The target is a bacterial DUF2158 domain-containing protein.

Target sequence: MKHADFQIGTEFFTAAGRWRCTDVGTRVIVAISLEPRETVCQWTDAKGERVQETFISDDPLDLIGLPYSVAELVFDEYDLAGCSTG

Starting nanobody, numbered sequentially along the chain: EVQLVESGGGLVQPGGSLRLSCAASGVTLRTDSMGWFRQAPGKGREFVATHGSVGSYSRTNYADSVKGRFTISRDNAGNSVYLQMNSLRAEDTAVYYCLFAFLDEENLPKIYQYWGQGTQVTVSS

This is the structural model for those sequences.
């Protein structure tokens, strides 16, 4: 795809799955992943050890903005060649 | 192994300032996002600020409630993100969580997200 193919709400695919465009900059786009999210929570336990928990996050309310409850990632002009409509 | 550690919370009077830090280690990535969410007692987690990076490009975004008062920045090595919180108000009282998200394209293309344990910010007279 090309930068001109994107507007807010445009859904697209990469090798990492399905995305939704959330913003359009001058030469970049911003998007959130629509895939179930592999999520890691890290903390220090009562014994002072670093621990983590891994789970899949798939609450559809996390995909309703603004503001989004998931990370927005930036795609530059070189990334857009790897984007497709499906 | 990815490690995510936040610090810098504390007790401060209204109108005061704090600087939060979040350090990520164990990866070097082309596409990532580091930022802050907060959760007040009895409320859902809300977006505060984010720094998104791809190659040499970066962008920041802020919740409307913190624009003009909070500034997110990232160090030159990209390993740490900072939240400078100025003109603090009682409603800024919350646990502040660092979020580190990245796109892994090497083996199995996938998005990952990491949450820290949180750091308490209390704004009180």
């Amino acid at each position: 795809m090309k930068h001109a193919d994107f507007q807010i709400g445009t859904e697209f695919f990469t090798a990492a799955g399905r995305w939704r465009c959330t913003d359009v900059g001058t030469r970049v786009i911003v998007a959130i992943s629509l895939e179930p999210r592999e999520t890691v929570c890290q903390w220090t336990d009562a014994k002072g050890e670093r621990v983590q928990e891994t789970f899949i996050s798939d609450d559809p309310l996390d995909l309703i903005g603004l503001p989004y409850s998931v990370a927005e990632l930036v795609f530059d002009e070189y990334d857009l060649a790897g984007c497709s409509t499906g | 192994e990815v490690q995510l550690v936040e610090s810098g919370g504390g007790l401060v009077q209204p109108g005061g300032s704090l600087r939060l830090s979040c350090a990520a280690s164990g990866v070097t990535l082309r596409t990532d996002s580091m930022g802050w969410f907060r959760q007040a007692p009895g409320k859902g987690r809300e977006f505060v600020a984010t720094h998104g990076s791809v190659g040499s490009y970066s962008r920041t975004n802020y919740a409307d409630s913190v624009k003009g008062r909070f500034t997110i920045s990232r160090d030159n090595a990209g390993n740490s993100v900072y939240l400078q919180m100025n003109s603090l108000r009682a409603e800024d009282t919350a646990v502040y969580y660092c979020l580190f998200a990245f796109l892994d394209e090497e083996n199995l293309p996938k998005i990952y997200q990491y949450w820290g344990q949180g750091t308490q910010v209390t704004v009180s007279s």

The structures and binding effects described here, however plausible, are computed predictions rather than measurements.

## Candidate 1: I111N/Y114D

The predicted effect of I111N/Y114D on binding is a reduction relative to the starting nanobody, which is the initial template, or best design so far. In CDR3, Ile111 lies against target Trp19, Ser33 and Leu73, and Tyr114 against target Val40 and Gln42. Asn111 instead pairs through its backbone with target Glu38 and Val40, while Asp114 forms a salt bridge with target Arg50. The binder shifts, and its Arg30 loses its salt bridges to target Asp76 and Asp79. The new polar contacts apparently cannot repay the lost hydrophobic packing.

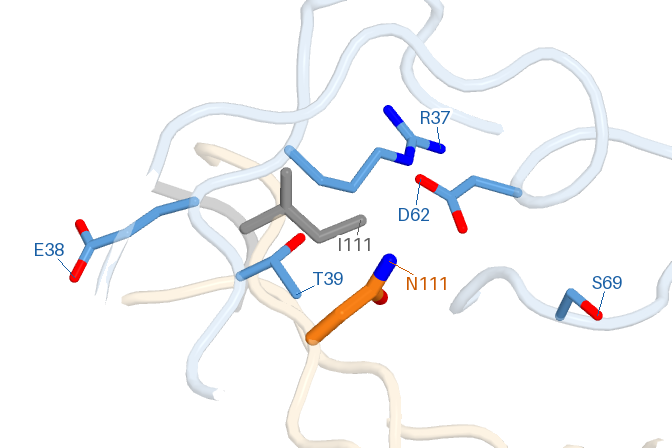
I111N near target Arg37, Glu38 and Thr39, with the old binder superimposed on the new pose, the old side chain gray, the new one orange and target residues blue. Dashes in these pictures mark polar contacts in a single prediction; only those that persist from model to model count as bonds in the text.

## Candidate 2: T31A/V54A

Predicted affinity following T31A/V54A turns out lower. Thr31 in CDR1 rests on target Leu73, whereas Ala31 makes no lasting contact. In CDR2, Ala54 still meets target Val74 and Asp76, as valine does. Both replacements shorten a side chain, so less surface is probably buried.

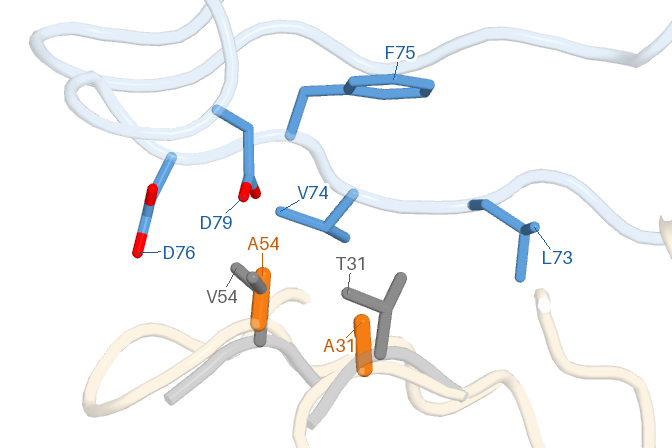
T31A and V54A beside target Leu73, Val74 and Asp76.

## Candidate 3: V54S/I111L

As modelled, V54S/I111L is a gain for binding, and it becomes the template. Binder Ser54 stays against target Val74 and adds a hydrogen bond to target Asp79, suggesting that a small hydroxyl group suits this acidic edge. Binder Leu111 gives up target Ser33 but keeps the hydrophobic Trp19 and Leu73. Elsewhere, the binder's own Ser33 gains a hydrogen bond to the backbone of target Glu72. Neither replacement can be credited alone.

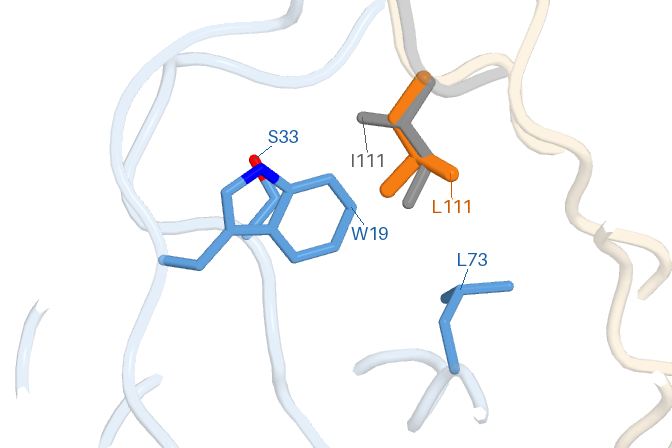
I111L among target Trp19, Ser33 and Leu73.

## Candidate 4: S33R/Y112V

For S33R/Y112V, the computed verdict is a large loss. Binder Arg33 preserves the hydrogen bond to target Glu72, but its packing moves from target Leu73 to Ala71 and Glu72, and binder Leu99 loses touch with that alanine. Binder Val112 contacts target Glu38, as the tyrosine does. Crowding by the long arginine is a plausible cause, although removal of the aromatic ring may also contribute.

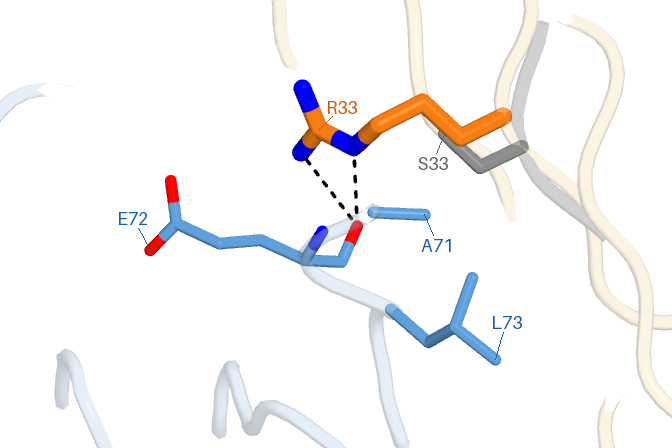
S33R beside target Ala71, Glu72 and Leu73.

## Candidate 5: S54Y/R59M

With S54Y/R59M in place, the target is predicted to be engaged far worse than by the template. Binder Arg59 ordinarily forms a salt bridge with target Asp23 and lies across target Val30 and Val74, while binder Ser54 bonds to target Asp79. Neither new residue holds a stable contact, and the nanobody adopts a different pose. Losing the charge, adding bulk at position 54, or both may dislodge CDR2.

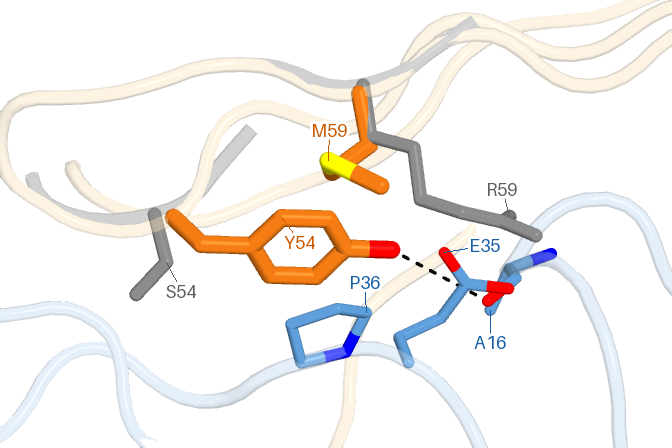
S54Y and R59M with target Ala16, Glu35 and Pro36, the old binder superimposed on the new pose.

## Candidate 6: G52L/Y57A

The predicted effect of G52L/Y57A is neutral, and the template is retained. In CDR2, Gly52 only grazes target Val74, whereas Leu52 settles against target Val30, Glu72 and Val74. Trimming binder Tyr57 to alanine removes its contact with target Val28 but leaves that with Asp76. Packing gained at one position may offset packing lost at the other.

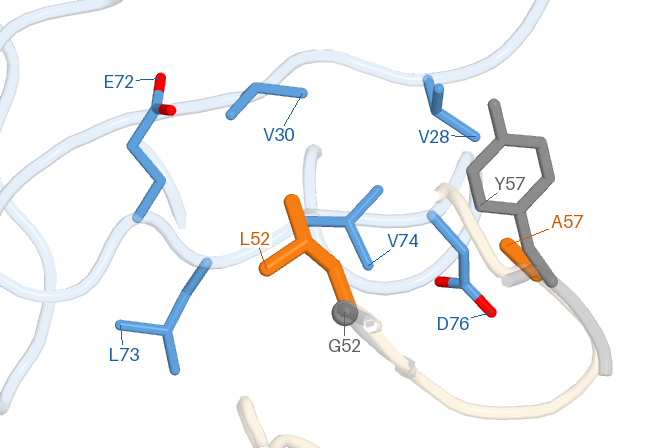
G52L and Y57A near target Val28, Val30, Glu72, Val74 and Asp76.

## Candidate 7: G55K/Y114I

Computed affinity following G55K/Y114I proves lower. Binder Lys55, like the glycine, scarcely reaches target Asp76, so its charge finds no salt bridge. That aspartate gains hydrogen bonds from binder Ser54 and Ser56 but loses its salt bridge with binder Arg30, and Ser54 releases target Asp79. Binder Ile114 still meets target Val40 and Gln42, though without a broad aromatic face. Either the rearranged polar network or the missing ring could be responsible.

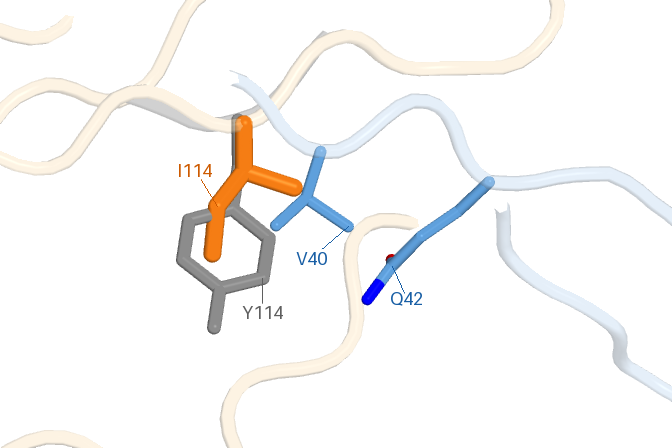
Y114I against target Val40 and Gln42.

## Candidate 8: Q113L/Y114Q

On the evidence of the prediction, Q113L/Y114Q is a large loss for binding. Binder Leu113 maintains the backbone pairing with target Glu38 and Val40 and the packing against Arg37 and Thr39, but cannot reproduce glutamine's hydrogen bond to that threonine. Binder Gln114 retains the tyrosine's partners and even adds a hydrogen bond to target Gln42. These modest contact changes do not explain the size of the loss.

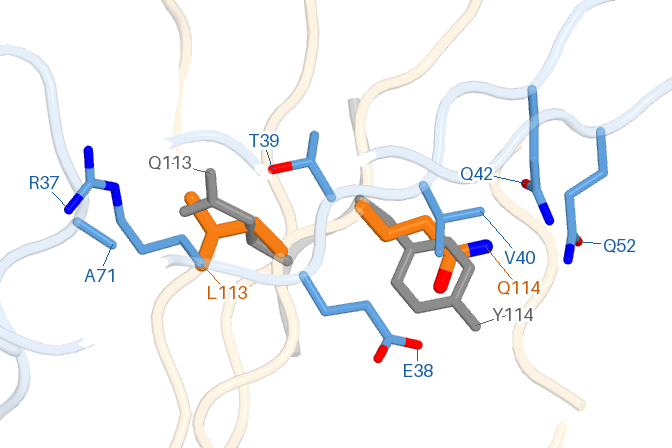
Q113L and Y114Q along target Arg37, Glu38, Thr39, Val40 and Gln42.

## Candidate 9: S33T/Q113H

The computed verdict on S33T/Q113H is a gain, and both replacements join V54S/I111L in the template. Binder Thr33 keeps the hydrogen bond to target Glu72 and now leans on target Ala71 rather than Leu73. Binder His113 preserves the backbone pairing and the contact with target Arg37, but leaves target Thr39 to lie against Ala71 and hydrogen-bond to its backbone. CDR1 and CDR3 thus converge on the same alanine, which plausibly tightens the fit, although their contributions cannot be separated.

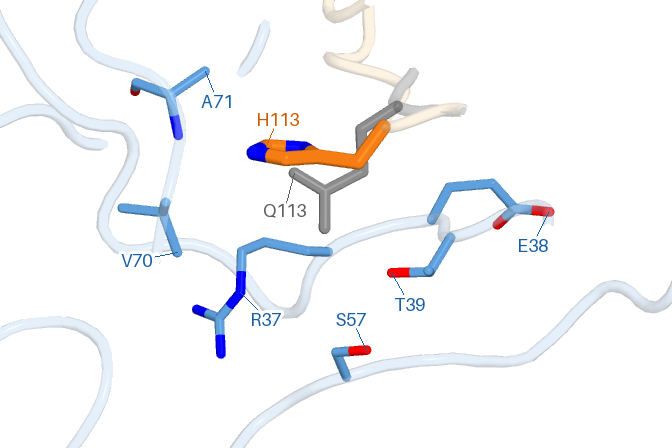
Q113H among target Arg37, Glu38, Thr39 and Ala71.

## Candidate 10: G52A/S53T

With G52A/S53T in place, the modelled target is engaged about as well as by the template, which stays unchanged. Binder Ala52 makes fuller contact with target Val74 than glycine does, while Thr53 loses serine's marginal contact there. Binder Tyr57 moves from target Arg27 and Asp76 onto Val74. CDR2 seems to redistribute its packing without net benefit.

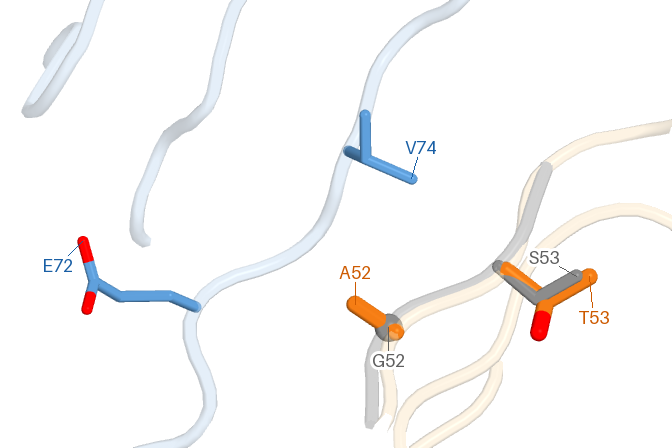
G52A and S53T near target Glu72 and Val74.

## Candidate 11: H113V/Y114M

Judged against the template, the expected effect of H113V/Y114M is reduced binding. Binder Val113 touches target Thr39 and still pairs with Val40, but lacks histidine's contacts with target Arg37, Glu38 and Ala71. Binder Thr31 and Thr33 also lose their packing against target Leu73 and Ala71, respectively. Binder Met114 keeps the tyrosine's partners, so the visible disruption centres on position 113, though a cost at 114 remains possible.

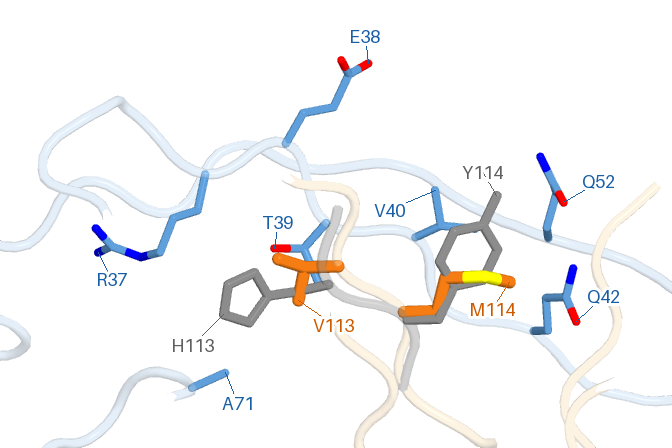
H113V and Y114M beside target Arg37, Thr39, Val40, Gln42 and Ala71.

## Candidate 12: S53T/H113M

Predicted affinity after S53T/H113M comes out lower. Binder Thr53, like serine, only brushes target Val74. Binder Met113 keeps the backbone pairing but trades target Arg37 and Ala71 for Val70, and binder Thr33 also parts from that alanine. Since S53T appears in the neutral candidate 10, the likelier cause is methionine, whose side chain cannot donate a hydrogen bond as histidine's can.

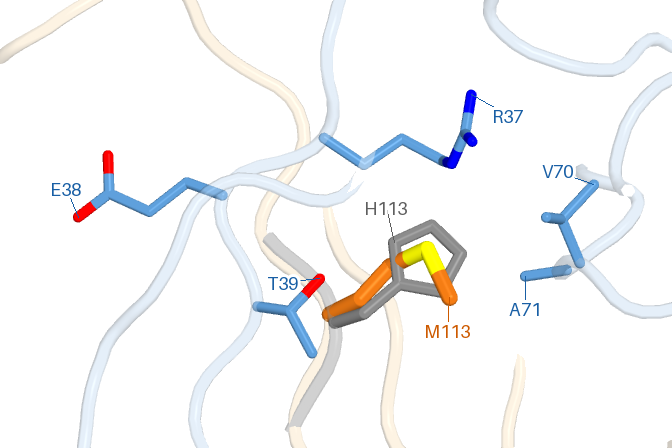
H113M near target Arg37, Glu38, Val70 and Ala71.

## Candidate 13: A101Y/Y114L

In the prediction, A101Y/Y114L amounts to a large loss for binding. In CDR3, Ala101 hardly reaches target Ala71, whereas Tyr101 presses against it and the neighbouring Val70. Target Ala71 then loses its contact with binder Leu99 and its hydrogen bond from binder His113, as though the ring intrudes on an occupied space. Binder Leu114 keeps target Val40 but not Gln42, and binder Tyr112 leaves target Glu38, so the cost may be shared.

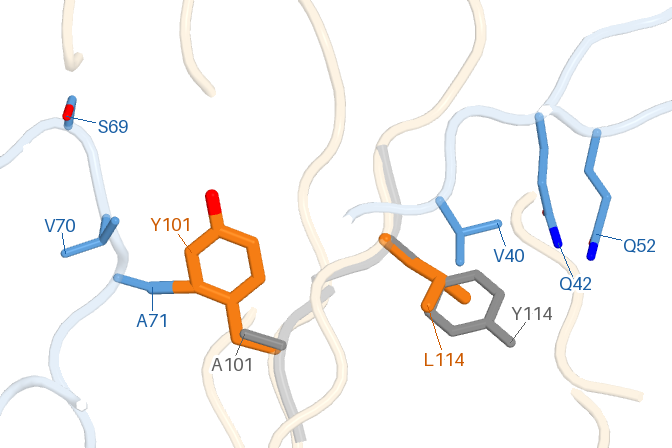
A101Y and Y114L with target Val40, Gln42, Val70 and Ala71.

## Candidate 14: P109T/L111I

For P109T/L111I, the predicted verdict is a loss. Binder Pro109 sits against target Ala15 and Ala16, which Thr109 only skims, although binder Leu108 gains a backbone hydrogen bond to the latter. Restoring binder Ile111 recovers target Ser33 alongside Trp19 and Leu73. Proline's rigid, nonpolar ring may suit the alanine loop better, but the reversion at 111 could matter too.

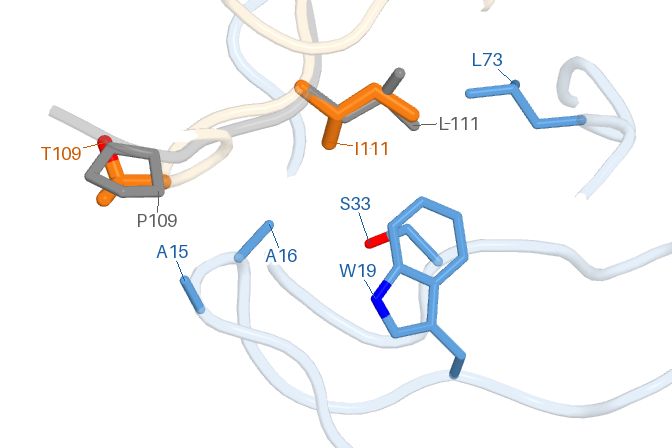
P109T and L111I near target Ala15, Ala16, Trp19, Ser33 and Leu73.

## Candidate 15: L111R/Y114H

With L111R/Y114H in place, computed engagement of the target is far poorer than with the template. Binder Arg111 abandons target Trp19 and Leu73 for Ser33 and Arg37, bringing like charges together, although it gains a backbone bond to target Glu38. Binder His114 loses target Val40 and only just reaches Gln42, while binder His113 no longer packs against target Ala71. Lost hydrophobic contact and repulsion probably act together.

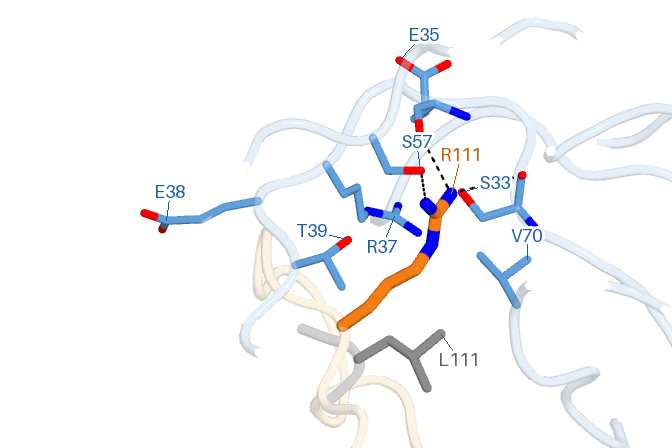
L111R near target Ser33, Arg37 and Glu38, the old binder superimposed on the new pose.

## Candidate 16: R30K/Y57D

The modelled effect of R30K/Y57D on binding is neutral, so neither replacement is kept. Binder Lys30 reproduces arginine's salt bridges to target Asp76 and Asp79, suggesting that either positive residue serves. Binder Asp57 keeps target Val28 and Asp76 but loses Arg27. Its charge lies close to that of target Asp76, and the contacts do not explain why no net penalty appears.

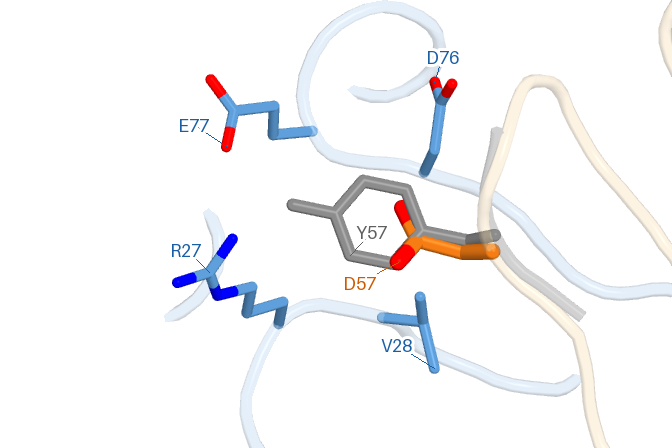
Y57D beside target Arg27, Val28, Asp76 and Glu77.

## The resulting design and the target's preferences

The best design overall is candidate 9, which carries S33T/V54S/I111L/Q113H and is predicted to bind better than the starting nanobody, through a confidently modelled interface.

Final sequence: EVQLVESGGGLVQPGGSLRLSCAASGVTLRTDTMGWFRQAPGKGREFVATHGSSGSYSRTNYADSVKGRFTISRDNAGNSVYLQMNSLRAEDTAVYYCLFAFLDEENLPKLYHYWGQGTQVTVSS

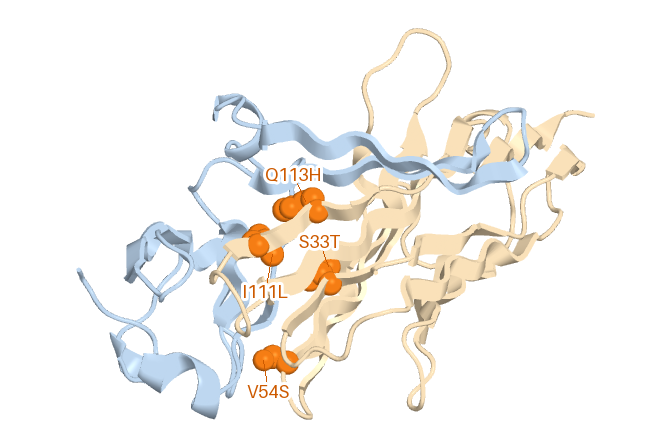
The whole final complex, with the target pale blue, the binder pale orange and the side chains that differ from the start as orange spheres.

The predictions favor a binder whose backbone, at positions 113, 115 and 117, pairs with the target strand from Glu38 to Gln42. Histidine is preferred at 113, probably because it links that strand to target Ala71. Binder Leu103 and Leu111 supply hydrophobic cover for target Trp19 and Leu73, and binder Pro109 does so for the alanine loop. Tyr114 is best retained in the binder: every candidate replacing it fares worse, although none changes it alone.

In CDR1 and CDR2, the predictions favor a compact hydrogen-bonding residue at 33, a small hydroxyl-bearing one at 54, a positive charge at 30 facing target Asp76 and Asp79, and arginine at 59 facing target Asp23. Binder positions 52, 53 and 57 appear more permissive. With the caveat that all replacements come in pairs, the predictions disfavor bulky residues at 33, 54 and 101, polar or charged ones at 111, and purely nonpolar ones at 113.